# Mutating a minibinder against a DUF3016 domain-containing protein from Aquincola

The site on this DUF3016 domain-containing protein from Aquincola posed a mixed chemical problem. An exposed strand offered backbone hydrogen bonds and greasy side chains, but around it lay arginine-rich loops and several acidic residues. A binder had to cover the nonpolar surface while accommodating both kinds of charge. Structures and outcomes alike came from computation, not from experiment.

Target sequence: MIQTLHRTVAFVATAIVLAATGAARAAPPEAPQLSLRLVAPERFSDAGHGRRQPGADELEALRQALEQALQPLVQRSLQPGDQLTLELLDVDLAGELQPTRTGRELRVLRGATWPRLQLRYSLLRGGSVQAQGEQQLSDLAYLDRRLAAADASRYAFEAALLRDWYQRTLQDARPPL

Starting binder, 73 residues: GIILQIDADDMADAERLKAKGRRATAALGITDADIFANSDASGAYFILAVRSPTLTDDQMQREGILRLLYTPD

Co-folded model of the target and the binder:
Amino acid sequence: MIQTLHRTVAFVATAIVLAATGAARAAPPEAPQLSLRLVAPERFSDAGHGRRQPGADELEALRQALEQALQPLVQRSLQPGDQLTLELLDVDLAGELQPTRTGRELRVLRGATWPRLQLRYSLLRGGSVQAQGEQQLSDLAYLDRRLAAADASRYAFEAALLRDWYQRTLQDARPPL
Amino acid sequence: GIILQIDADDMADAERLKAKGRRATAALGITDADIFANSDASGAYFILAVRSPTLTDDQMQREGILRLLYTPD
């Protein structure tokens, strides 16, 4: 019959508990980054929708509308770690402000009041410039576009103009699978 | 064609303007119009987009604005 059991030697392992922070683990590869900025928007040719000089809330709505128009395209077409910076140097919204009998202004869009954007852009990949430029955009036939409910915003035509520019300038040579 | 973009006090006001826009376009015999009420970071708004070839821009602008702004409802 087998003899006696061994003494068990217990080692006390000191567990170092790290605080759960983002720095505690490797970050996944970054999605492409889009930064859209308005440059000196007080000098924009026509960017208001209730008054000639747009307020801060109107300028933020414009910035958000244009950024959101590009975000799906950027995420679908750029590589991880890409940084696209857009700067709007001028905005001339489709239409013109017109007074009403109540003193409110309304924006009237007609064939002769097409949208115009002046933009500057840079695309960086690994610190290297992949594309850059400055362009003036316009759409003289903008009223041929029918608004859908999903696109029915004050900036729908400027958003469409910017999407068309992105596709021609940053996608036309390089669609991924 | 012509598009009007009008600020509203809130979404309830934007929906009221949408109802007024439907009445104005019906009264003018306009059959090809899109009417939206929406909002953004700066507030609520109303859009009336008329594509009818049967009215001039000046006539439609004046008549549509007057009906939209002065209809009691």

At the start, the binder's first strand paired with the target's strand at Arg107 and Leu109, while its other two strands lay against the target loop running from Arg146 to Arg154. Every mutation was made in the binder and compared with the working design, the best one so far.

## Step 1: phenylalanine in place of Gln5, lysine in place of Arg51

Upon these mutations, the complex was predicted to form less readily, and both were discarded. Phe5 preserved the strand pairing and packed against the target's His49, Leu109 and Arg154, but a ring could not supply glutamine's hydrogen bond to the Arg154 backbone. Lys51 lost arginine's hydrogen bond to the backbone of target Leu143. Either loss could have mattered.

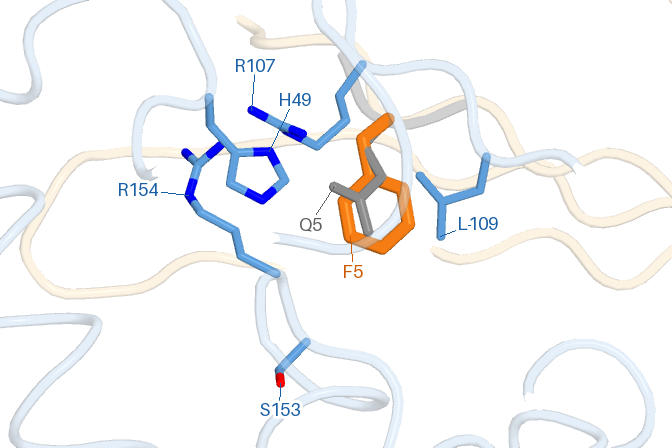
Phenylalanine in place of Gln5 near target His49, Arg107, Leu109 and Arg154, with the old side chain gray, the new one orange and target residues blue. Throughout, dashed lines are the polar contacts of just the one model drawn; some don't hold up in repeat predictions, and the text doesn't count them.

## Step 2: glutamate in place of Thr71

The Glu71 variant brought no gain and no loss in predicted binding, and was not kept. Neither side chain made steady contact with the target from this loop. Binder Arg51 lost its hydrogen bond to target Leu143 at no evident cost.

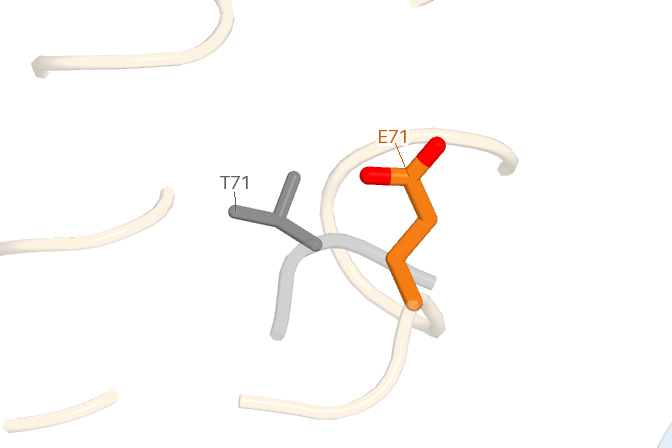
Glutamate in place of Thr71, with no target residue close enough to draw.

## Step 3: methionine in place of Leu17, threonine in place of Ala41

With these mutations, the modelled complex was about as stable as before, so the starting design stayed. Leu17, in the first helix, had only grazed target Arg104, and methionine made no lasting contact. Thr41 traded alanine's packing on target Ala61 for glancing contacts along the same helix.

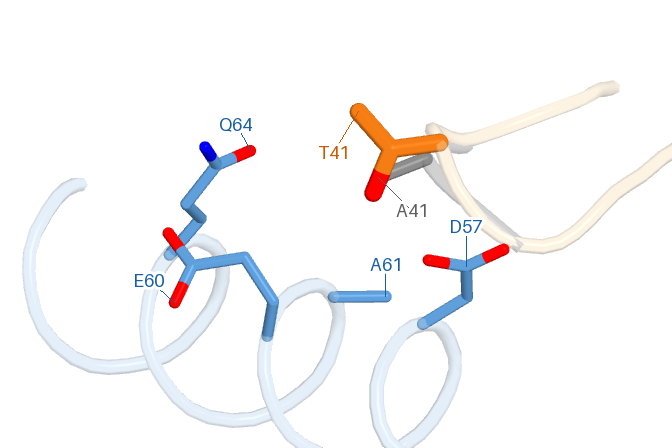
Threonine in place of Ala41, beside target Asp57, Glu60, Ala61 and Gln64.

## Step 4: arginine in place of Ile35, lysine in place of Arg51

Upon this pair of mutations, the complex was predicted to form more readily, and the variant became the working design. Position 35, in the second strand, had no steady target contact before or after. Lys51 gave up arginine's packing on target Arg146, which may also have eased repulsion between the two positive charges.

The first strand gained contacts: binder Leu4 packed on target Leu106, Ile6 on target Arg104, and Asp7 formed a backbone hydrogen bond with target Glu105. The benefit may therefore have been indirect, and neither mutation could be credited alone.

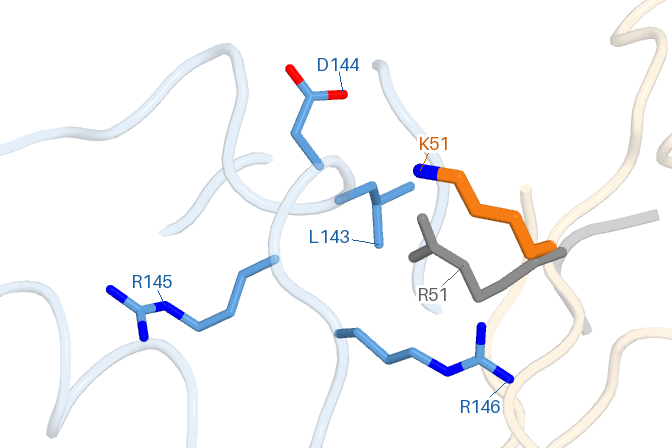
Lysine in place of Arg51, beside target Leu143, Asp144, Arg145 and Arg146.

## Step 5: glutamate in place of Gly43

The Glu43 variant was a keeper, predicted to bind the target better. Glycine had only brushed target Arg154, whereas glutamate packed against it and formed a salt bridge, despite the like charge of target Glu105 nearby. In the second helix, binder Asp58 and Gln61 also gained polar contacts with target Arg110. These gains plausibly outweighed two lost hydrogen bonds to target His49.

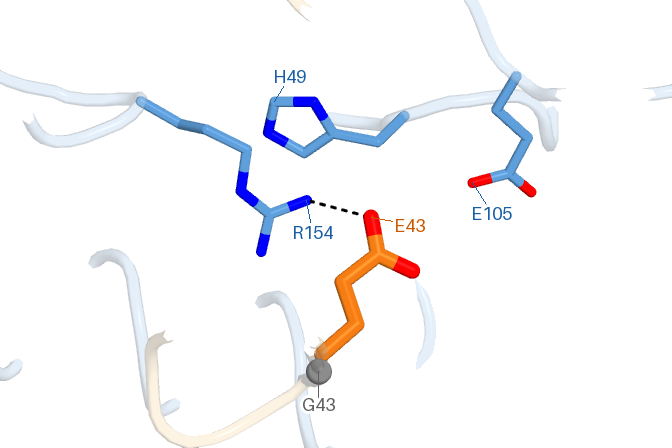
Glutamate in place of Gly43, among target His49, Glu105 and Arg154.

## Step 6: isoleucine in place of Leu4, lysine in place of Asp34

Once the binder acquired these mutations, the complex was expected to be far less stable, and both were rejected. Leu4 had packed on target Leu106 and Val108, but isoleucine reached only Leu106. Lys34 reversed a charge that had paired with target Arg146, and binder Asp32 lost its bridge to that arginine too. The charge reversal was a plausible cause, though it was not isolated.

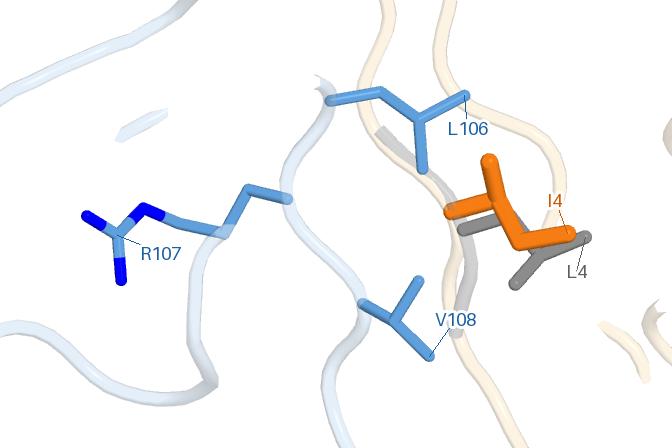
Isoleucine in place of Leu4, against target Leu106, Arg107 and Val108.

## Step 7: leucine in place of Gly64, lysine in place of Leu66

Upon these mutations, the modelled complex formed more readily, and both were carried forward. Neither position, both in the second helix, touched the target steadily before or after, although binder Tyr70 now packed on target Thr100. Leucine favors a helix more than glycine does and may have steadied this segment, but the contacts did little to explain the gain.

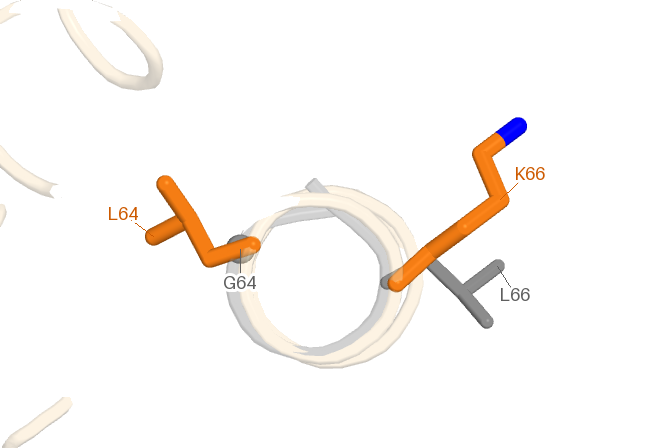
Leucine in place of Gly64 and lysine in place of Leu66, with no target residue close enough to draw.

## Step 8: glutamate in place of Asp34, glycine in place of Glu43

The Glu34/Gly43 variant neither gained nor lost predicted affinity, and the working design stood. The longer acid at 34 kept the salt bridge to target Arg146. Gly43 surrendered the bridge to target Arg154 but also escaped the like charges of target Glu58 and Glu105, while binder Asp40 and Ala41 packed on target Ala61. Glu43 thus seemed dispensable in this setting.

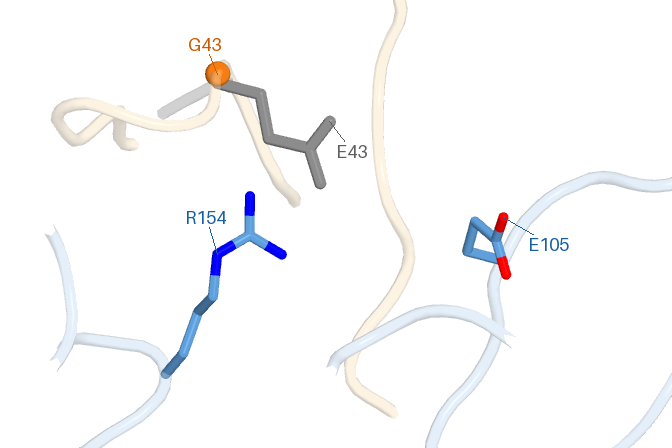
Glycine in place of Glu43, near target Glu105 and Arg154.

## Step 9: leucine in place of Ile6, methionine in place of Leu69

With both mutations present, the complex was expected to be about as stable as before, and neither was adopted. Leu6 added target Leu106 to its packing on Arg104, and Met69 reached beyond target Thr100 to those same two residues. Binder Tyr70, however, lost its contact with Thr100, which may have offset the extra packing.

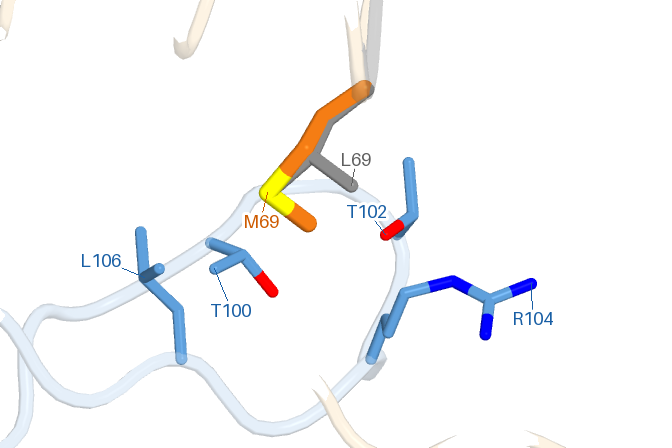
Methionine in place of Leu69, near target Thr100, Thr102, Arg104 and Leu106.

## Step 10: aspartate in place of Gln5, methionine in place of Phe36

Upon these mutations, the complex was predicted to form far less readily, and they were dropped. No reliable binding arrangement emerged, so only the old contacts offered clues. Gln5 had packed on target Arg107, Leu109 and Arg154 and hydrogen-bonded to the Arg154 backbone; aspartate is shorter and lacks the amide donor. Phe36 had covered target Leu147, Ala148, Ala149 and Ala152, which flexible methionine might do less well.

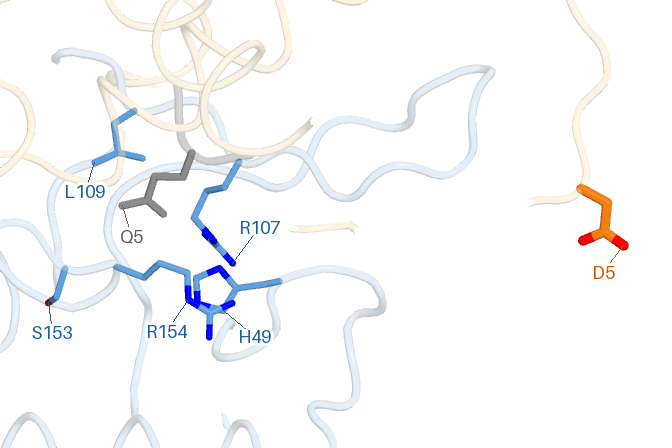
Aspartate in place of Gln5, laid onto the earlier design's pose near target His49, Arg107, Leu109 and Arg154.

## Step 11: phenylalanine in place of Leu4, glutamine in place of Asn38

The Phe4/Gln38 variant was dropped, with weaker predicted binding. Phe4 still packed on target Leu106 and Val108. Gln38, one methylene longer than asparagine, touched target Ala152 but no longer hydrogen-bonded to its backbone. Binder Gln5 also lost its packing on target Arg154, and Asp40 its salt bridge there, suggesting a looser hold on that loop.

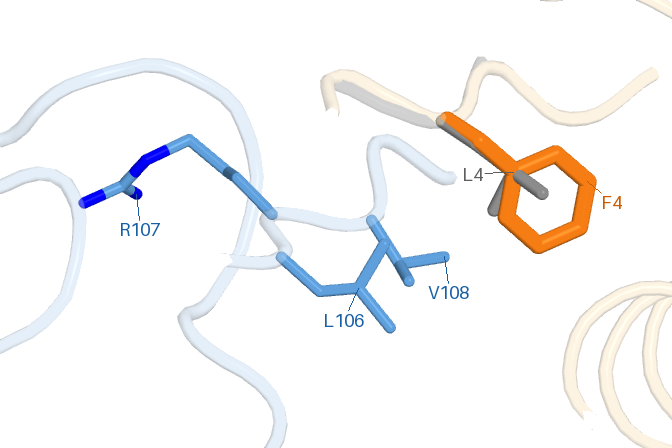
Phenylalanine in place of Leu4, against target Leu106, Arg107 and Val108.

## Step 12: glutamate in place of Ala8, alanine in place of Asp32

Given these mutations, the computed complex was less stable, and the working design was retained. Ala8 had scarcely reached target Arg104, and Glu8 formed a salt bridge with it. However, binder Asp13 lost its own bridge to that arginine and Asp7 lost a hydrogen bond, so Arg104 seemed merely to change partners. Ala32 meanwhile forfeited a salt bridge to target Arg146.

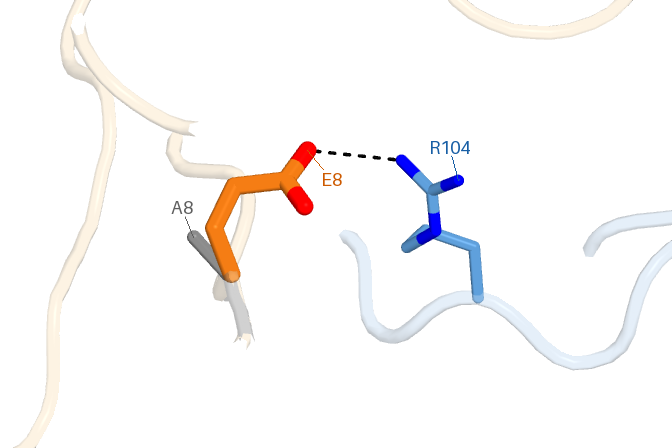
Glutamate in place of Ala8, beside target Arg104.

## Step 13: threonine in place of Ile3, tyrosine in place of Ala8

Upon this double mutation, the complex was predicted to form far less readily, and the variant was set aside. The model could not place it on the target with confidence. Ile3 had packed against target Leu109, Leu143 and Phe157, a greasy cluster probably ill suited to the smaller, polar threonine. Crowding by tyrosine near target Arg104 could not be excluded.

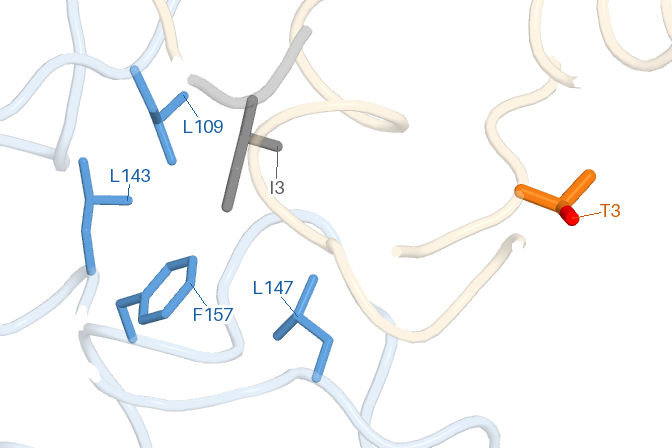
Threonine in place of Ile3, laid onto the earlier design's pose among target Leu109, Leu143, Leu147 and Phe157.

## Step 14: threonine in place of Asp7, leucine in place of Phe36

The Thr7/Leu36 variant left predicted binding about level and was not taken up. Thr7 kept the backbone hydrogen bonds to target Arg104 and Glu105. It lost the salt bridge to target Arg154, but replaced repulsion from Glu105 with a hydrogen bond. Leu36 packed only on target Ala152, so the full aromatic cover was unnecessary, at least alongside Thr7.

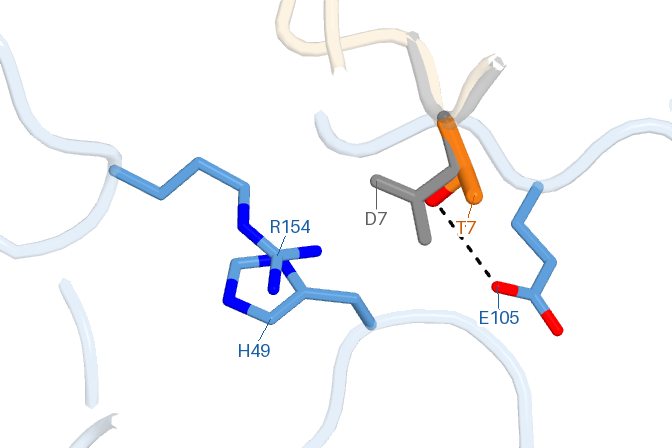
Threonine in place of Asp7, among target His49, Glu105 and Arg154.

## Step 15: asparagine in place of Gln5, valine in place of Leu69

With these mutations, the complex was expected to be far less stable, and both were discarded. No dependable docked structure was found. Asparagine kept the amide but may have been too short to reach the backbone of target Arg154, and valine shortened a side chain that had rested on target Thr100. All three replacements of Gln5 had now fared poorly, though each came with a second mutation.

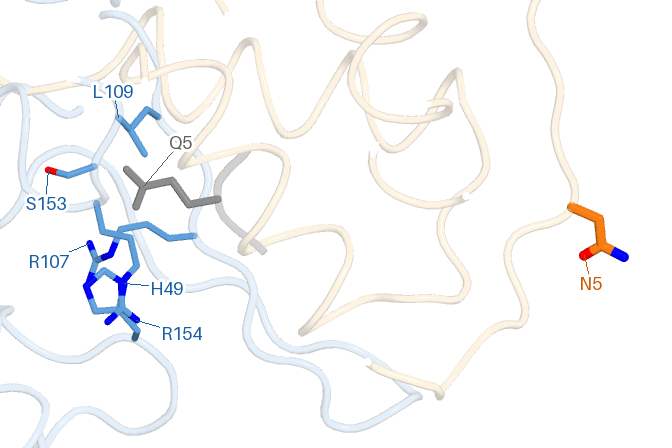
Asparagine in place of Gln5, laid onto the earlier design's pose near target His49, Arg107, Leu109 and Arg154.

## Step 16: histidine in place of Asp7

Upon this mutation, the complex was predicted to form about as readily, and Asp7 stayed. Like threonine, histidine preserved the backbone hydrogen bonds to target Arg104 and Glu105. It removed both the salt bridge to target Arg154 and the repulsion from target Glu58 and Glu105, effects that may have cancelled.

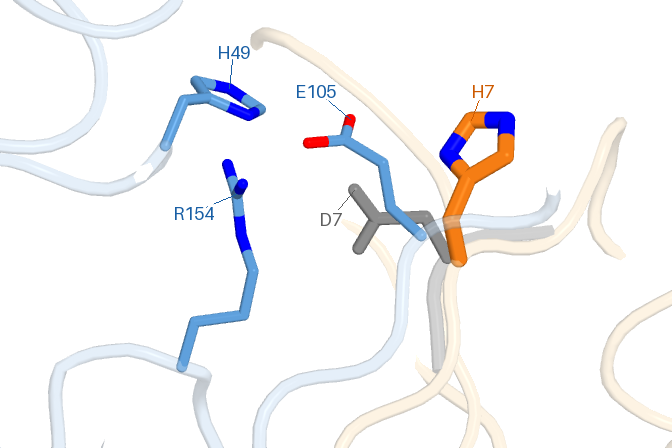
Histidine in place of Asp7, among target His49, Glu105 and Arg154.

## Step 17: arginine in place of Lys51

The Arg51 variant showed no gain and no loss in computed binding, so lysine remained. Both side chains put a positive charge near target Arg146, and arginine did not recover its original hydrogen bond. This hinted that step 4 owed more to Arg35 than to Lys51, although the binder had changed since then.

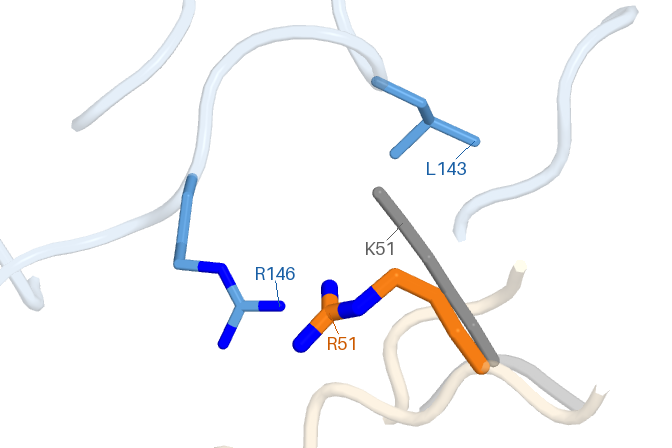
Arginine in place of Lys51, near target Leu143 and Arg146.

## Step 18: aspartate in place of Arg16, histidine in place of Ser42

After the binder acquired these mutations, the modelled complex was about as stable as before, and neither was kept. Asp16 removed a like charge near target Arg104 but formed no salt bridge with it. Ser42 had packed on target Asp57 and Glu58, whereas histidine touched only Asp57.

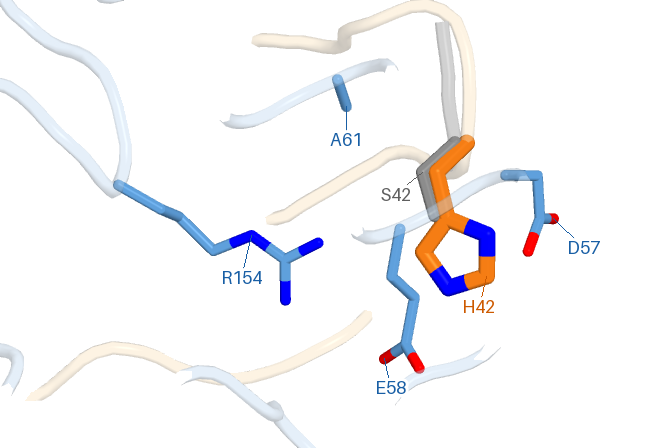
Histidine in place of Ser42, near target Asp57, Glu58, Ala61 and Arg154.

## The final design and what the target wanted

The best design came from step 7 and carried Arg35, Glu43, Lys51, Leu64 and Lys66. Its interface was modelled with confidence, and its predicted binding was far better than that of the starting design.

Final binder: GIILQIDADDMADAERLKAKGRRATAALGITDADRFANSDASEAYFILAVKSPTLTDDQMQRELIKRLLYTPD

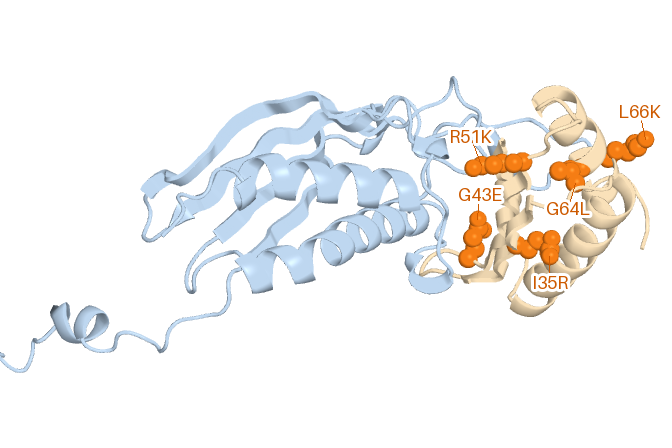
The final complex, with the target pale blue, the binder pale orange and side chains that differ from the start as orange spheres.

The predictions favored a binder strand paired with the target from Glu105 to Leu109. Along it, they favored isoleucine at 3 against target Leu109, Leu143 and Phe157, leucine at 4 over target Leu106 and Val108, and glutamine at 5 reaching the target's Arg154 backbone. Position 7 appeared to contribute mainly through its backbone and accepted several side chains.

Beside that strand, they favored acids at binder positions 32 and 34 facing target Arg146, a nonpolar residue at 36, and asparagine at 38 bonded to the backbone of target Ala152. An acid at 43 helped once but later seemed optional. Two of the gains involved positions without steady target contact (35, 64 and 66), so the supporting fold also deserved attention.

The predictions argued against a small polar residue at 3, a shorter or aromatic one at 5, and loss or reversal of the negative charge at 32 or 34. These warnings all came from paired mutations, so each remained an inference.